Client: My target is an HPr family phosphocarrier protein from Eubacterium ventriosum: MKIRFRSINAIEEFLDIVNSFSAEIDIKSKRTTVDGKSMMGIFSLDLSNPVEVTAIGNESEQVYEAISKYAA

The starting design is a 73-residue minibinder: MMPRKERRILRQLKMLRAIFAFVARYRKGGLTSDGPHTPEQRALLRAVSPFSDEQVENVLRNVGRLIEQLEAQ

A model of the two together, with the target as the first chain:
């Protein structure tokens, strides 16, 4: 799922959401993949373009529904 | 006037900018200059060591943009 963060509040809200799930969360921009549950991981990406979120585990569909408001 | 929560966030973002600006400057020329001088500076360099130069520059860009957004409100 491609997403975009529009503010620091959006990043904090996203982190609260994804940290509530047991699924592993990867966020990818070009060749770089980071832990989506890590604020510093997110800040280390090029955020000027949409980034790709991958949820891995039995809760993945619930994760995608919960973060769909950030969809690009 | 900025709400108390946003002032705390702004302070934290400025601290991150200072930390990563130090790391970026050290990587560009720290070996030809005075190097890390305090235990705190050494700890920061160690903590950020897994970040590539590109990732450090991304942090500076992202944090800078977010600071500008908060200060424009």
């Amino acid at each position: 799922m491609k997403i975009r963060f529009r503010s620091i509040n959006a990043i904090e809200e996203f982190l609260d959401i994804v940290n509530s799930f047991s699924a592993e969360i990867d966020i990818k921009s070009k060749r770089t993949t980071v832990d989506g549950k890590s604020m510093m991981g997110i800040f280390s990406l090029d955020l000027s373009n949409p980034v790709e979120v991958t949820a891995i585990g039995n809760e993945s569909e619930q994760v995608y529904e919960a973060i769909s408001k950030y969809a690009a | 006037m900025m709400p108390r929560k946003e002032r705390r966030i702004l302070r934290q973002l400025k601290m991150l900018r200072a930390i990563f600006a130090f790391v970026a400057r050290y990587r560009k020329g720290g070996l030809t200059s005075d190097g890390p001088h305090t235990p705190e500076q050494r700890a920061l360099l160690r903590a950020v060591s897994p970040f590539s130069d590109e990732q450090v520059e991304n942090v500076l860009r992202n944090v800078g943009r977010l600071i500008e957004q908060l200060e424009a409100q």

How does it sit?

Consultant: The structures and outcomes here are all predictions, with no measurements behind them. Binder helices 1 and 3, with loop residue F51, cover a hydrophobic patch formed by target I8, M40 and F43. Helix 3 also hydrogen-bonds to target F43, S44 and L45. Each variant is compared with the parent sequence, meaning the best design so far.

Client: Binder N62 hydrogen-bonds to the backbone of target F43 and L45 and touches L47. Does N62H improve binding, or is it a liability?

Consultant: It's a severe predicted liability, with no reliable bound arrangement. Histidine's ring probably cannot reproduce the amide's hydrogen-bond geometry.

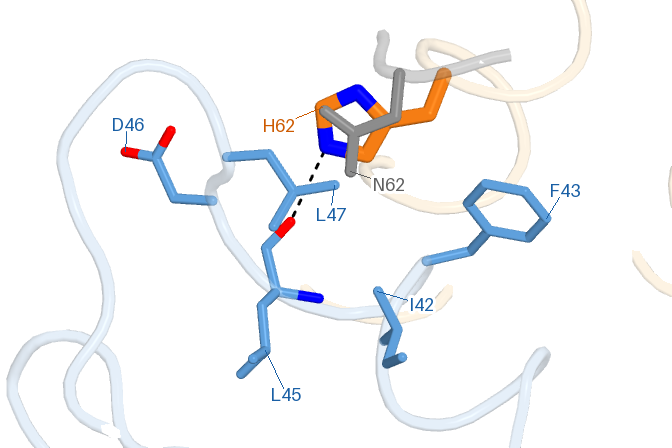
N62H near target F43, L45 and L47, with the old side chain gray, the new one orange and target residues blue. Each close-up shows one of several predicted models, with close polar atoms joined by dashes; the text counts only contacts that most of the models share.

Client: Binder Q55 rests against target S44 and hydrogen-bonds to it. Is Q55L likely to be harmful to binding?

Consultant: Yes, it's predicted to be very harmful. No convincing complex emerges, plausibly because leucine cannot supply that bond.

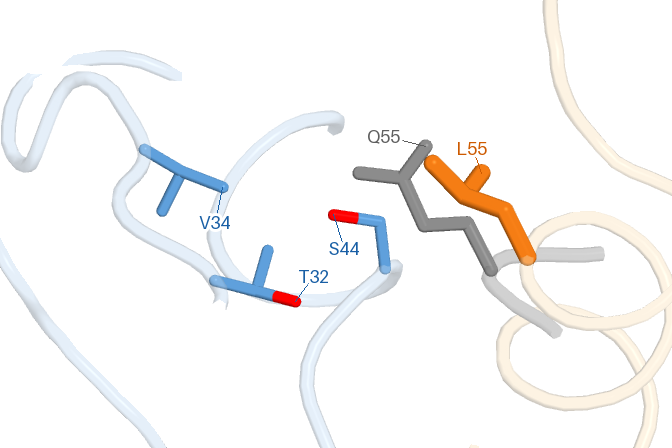
Q55L near target T32, V34 and S44.

Client: Binder E6, in helix 1, only grazes target N9. Before I order E6D, does it hurt binding?

Consultant: No, it's essentially neutral in the prediction. Aspartate keeps the charge and the glancing contact. Binder K5 gains a salt bridge to target E12, without evident benefit.

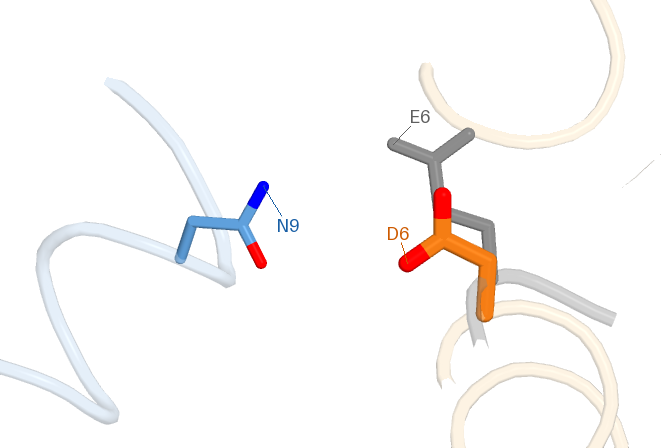
E6D beside target N9.

Client: Binder N58 hydrogen-bonds to target S44's backbone and lies against S44 and L45. Does the N58Y variant hold on as well as before?

Consultant: No, it's expected to hold on less well. Tyrosine reaches target K30 and D46, but the backbone bond goes, as does some helix 3 packing on target S7, I8 and M40. The ring may disturb the helix's seating.

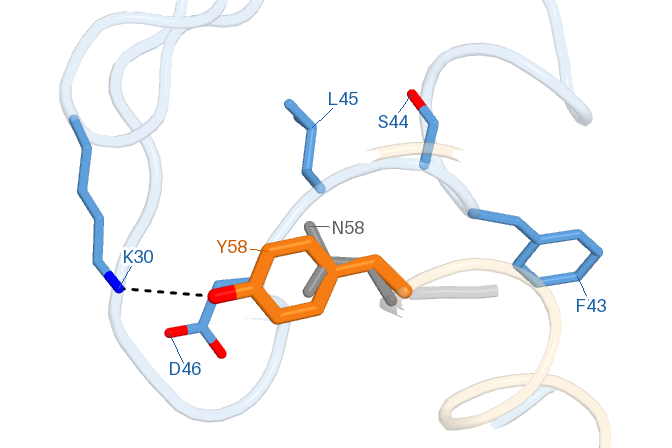
N58Y with target K30, S44, L45 and D46.

Client: Back to binder N62 and its bonds to the target backbone. How would you characterise the impact of N62D on the bound state?

Consultant: The modelled bound state is greatly destabilised, with no dependable placement. Aspartate matches asparagine's size but lacks its hydrogen-bond donor, which suggests that donor matters.

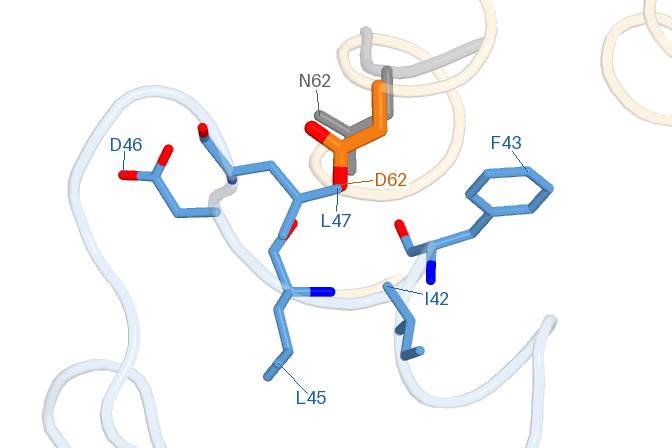
N62D overlaid on the parent's pose, near target F43, L45 and L47.

Client: Binder E6 again, at the fringe of target N9: does E6R improve binding, or is it a liability?

Consultant: It improves predicted binding, so E6R joins the parent sequence. Arginine makes no lasting contact. Binder K5 pairs with target E12, but it also does so with E6D, so contacts don't explain the gain. Longer-range attraction to this acidic target might.

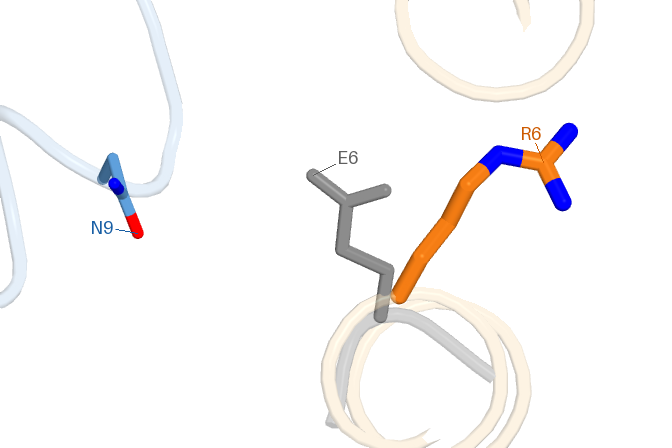
E6R beside target N9.

Client: Binder E68, in helix 3, has no regular target partner. Is E68K likely to be harmful?

Consultant: No, it's predicted to be neutral. Lysine finds no partner either, so added positive charge apparently doesn't help everywhere.

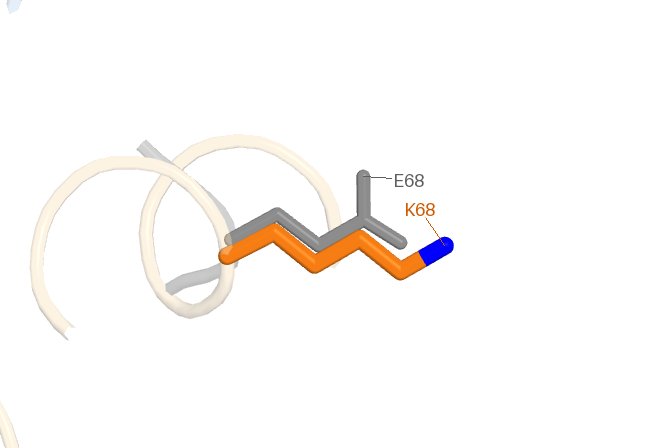
E68K, with no target residue close enough to draw.

Client: Binder D34 sits in a loop off the interface. Before D34E goes on the order sheet, does it hurt binding?

Consultant: No, computed binding is essentially unchanged. Glutamate keeps the charge and likewise doesn't engage the target.

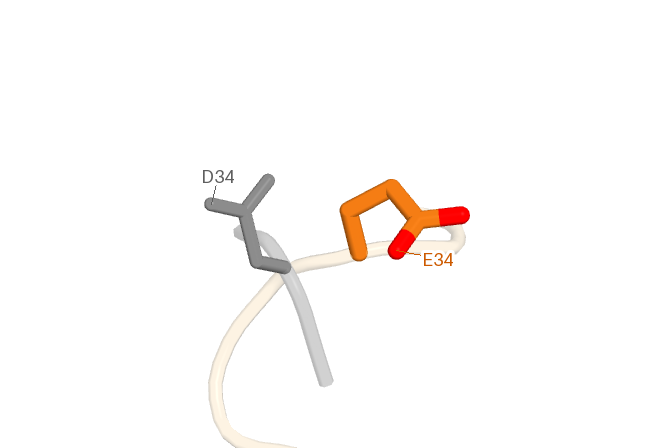
D34E, with no target residue nearby.

Client: Binder L13, in helix 1, leans on target F43. Does the L13I variant still hold on as well?

Consultant: Yes, and far better in the prediction, so L13I is carried forward. Isoleucine itself makes no persistent contact. Binder R8 and Q12 now hydrogen-bond to target N9, and Q12 meets target I8, while binder K5, I9 and L16 release target E12, I8 and M40, respectively. Branching nearer the backbone may reseat helix 1.

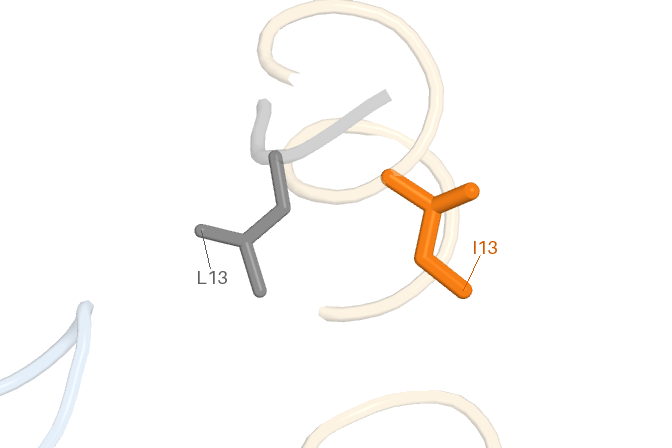
L13I, with the earlier binder overlaid on the variant's pose and no target residue nearby.

Client: Binder L16 now lies against target I8 and F43. What does L16D do to the bound state?

Consultant: It strongly destabilises the modelled complex. The binder shifts, aspartate meets target M40, and the bonds to target N9 disappear. Burying a charge in this greasy patch is probably costly.

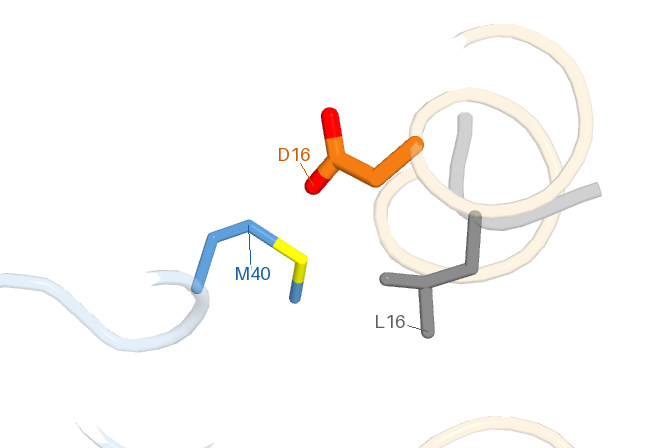
L16D near target M40, with the earlier binder overlaid on the variant's pose.

Client: Binder M15 touches target I8 and M39. Is M15Y an improvement or a liability?

Consultant: Neither; it's predicted to be neutral. Tyrosine keeps target M39, which may suffice, although both it and binder Q12 lose target I8.

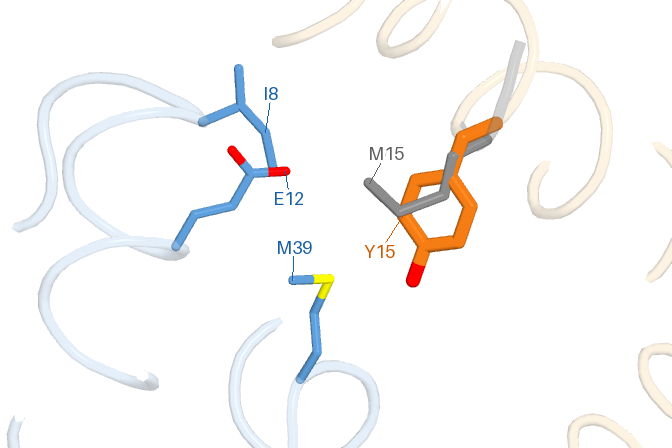
M15Y with target I8, E12 and M39.

Client: Is M15F, replacing that same methionine beside target I8 and M39, likely to be harmful?

Consultant: No, it's expected to be neutral too. The contacts match tyrosine's, suggesting the hydroxyl contributes little.

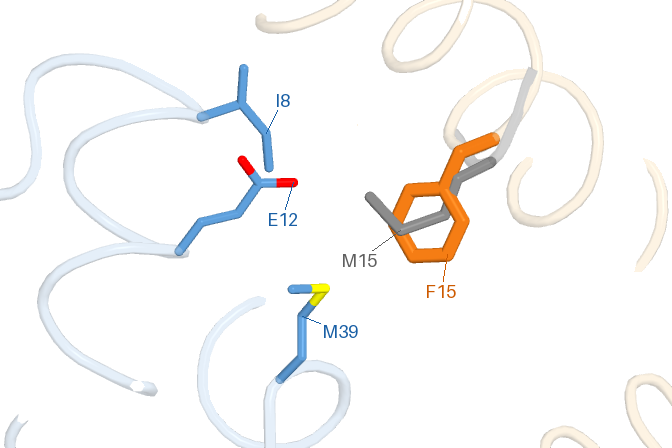
M15F with target I8, E12 and M39.

Client: Binder I19 covers target M40. Before I order I19E, does it hurt binding?

Consultant: Yes, predicted binding suffers badly. Glutamate finds no stable contact, the binder moves, and the bonds to target N9 break. A carboxylate presumably makes a poor cover for methionine.

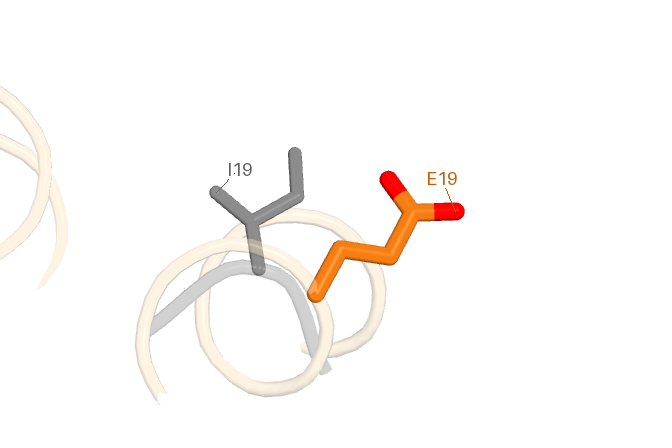
I19E, with the earlier binder overlaid on the variant's pose and no target residue nearby.

Client: Binder V59 nestles against target F43 and S44, with a backbone-to-backbone hydrogen bond to F43. Does the V59Q variant hold on as well?

Consultant: No, it's predicted to hold on far less well, with no credible docking. A longer, polar side chain probably keeps the backbones apart.

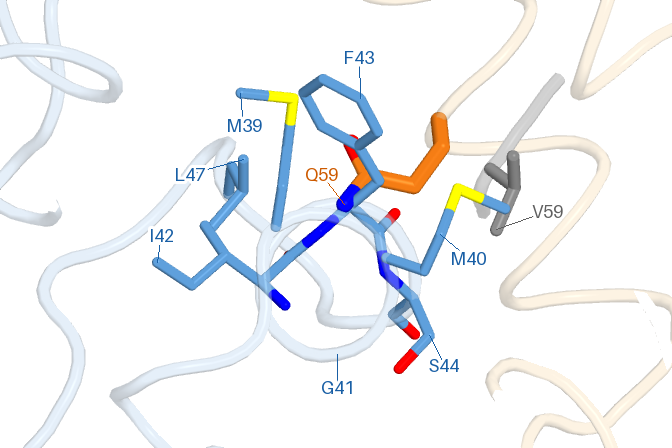
V59Q overlaid on the parent's pose, near target M40, F43 and S44.

Client: Binder R11 forms a salt bridge with target E12. How does R11K affect the bound state?

Consultant: Its computed stability is about the same. The bridge goes, along with binder Q12's contact with target I8, so both look dispensable.

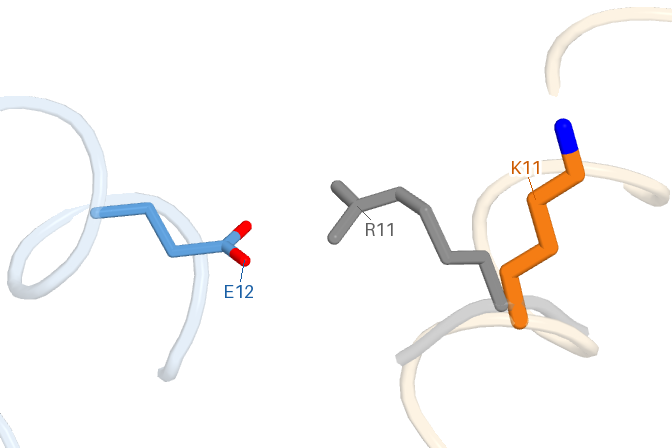
R11K beside target E12.

Client: Binder L70, late in helix 3, touches target I8. Does L70V improve binding, or is it a liability?

Consultant: It's a major predicted liability. Valine loses that contact, and the binder shifts, giving up its bonds to target N9. The shorter side chain probably lacks the reach.

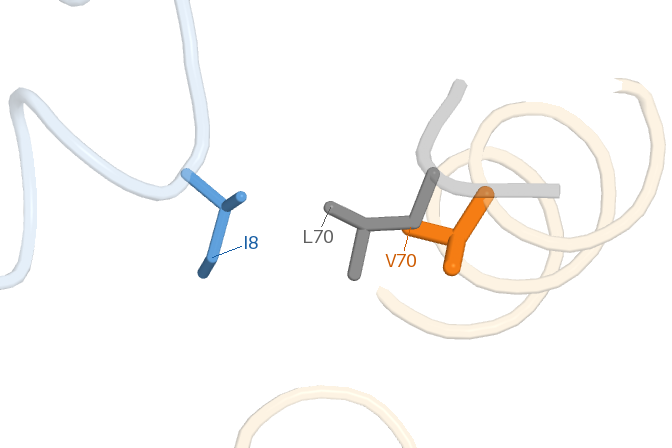
L70V near target I8.

Client: Binder F51 presses against target M40 and S44. Is F51I likely to be harmful?

Consultant: Yes, weaker binding is predicted. Isoleucine merely brushes target S44, although binder V59 picks up target M40. The broad ring probably fills this space better.

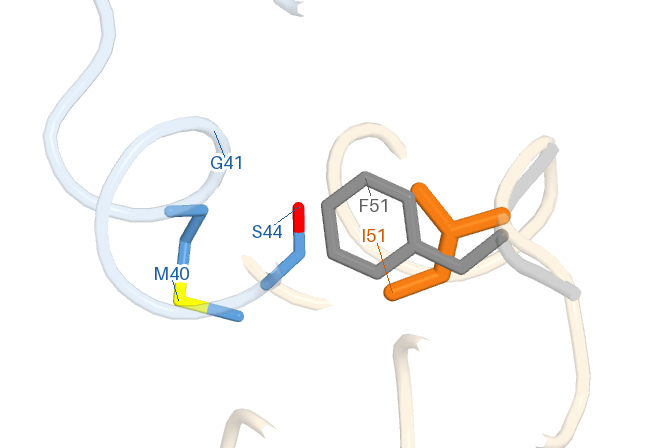
F51I with target M40, G41 and S44.

Client: Which design comes out best?

Consultant: The one with the replacements E6R and L13I, predicted to bind far better than the start: MMPRKRRRILRQIKMLRAIFAFVARYRKGGLTSDGPHTPEQRALLRAVSPFSDEQVENVLRNVGRLIEQLEAQ

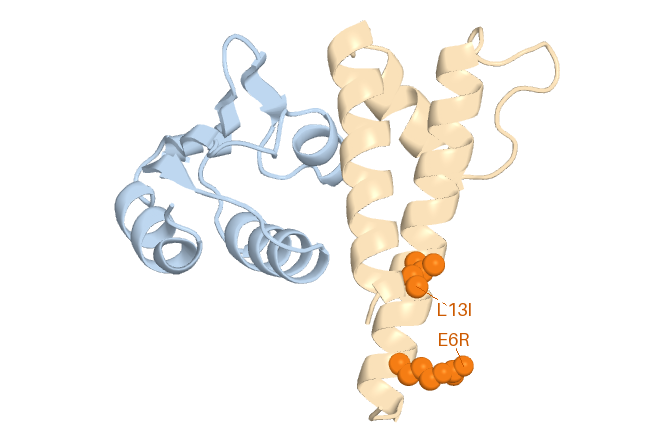
The final complex, with the target pale blue, the binder pale orange and the side chains from E6R and L13I as orange spheres.

Client: What does this target want from a binder?

Consultant: The predictions favor precise hydrogen bonding beside a well-covered hydrophobic patch. In binder helix 3, that means amides at Q55, N58 and N62 to engage target F43 through L45, with compact V59 between them. Target I8, M40 and F43 call for nonpolar partners: binder L16, I19, aromatic F51 and a full-length leucine at 70. Binder L66 shares that patch, though no variant tests it.

In helix 1, they favor arginine at 6 and isoleucine at 13, both apparently acting indirectly, with binder R8 and Q12 bonding to target N9. Binder positions 11, 15, 34 and 68 tolerate the replacements tried. The predictions argue against acids facing the hydrophobic patch, smaller side chains at 51 or 70, a longer polar one at 59, and giving up those helix 3 amides.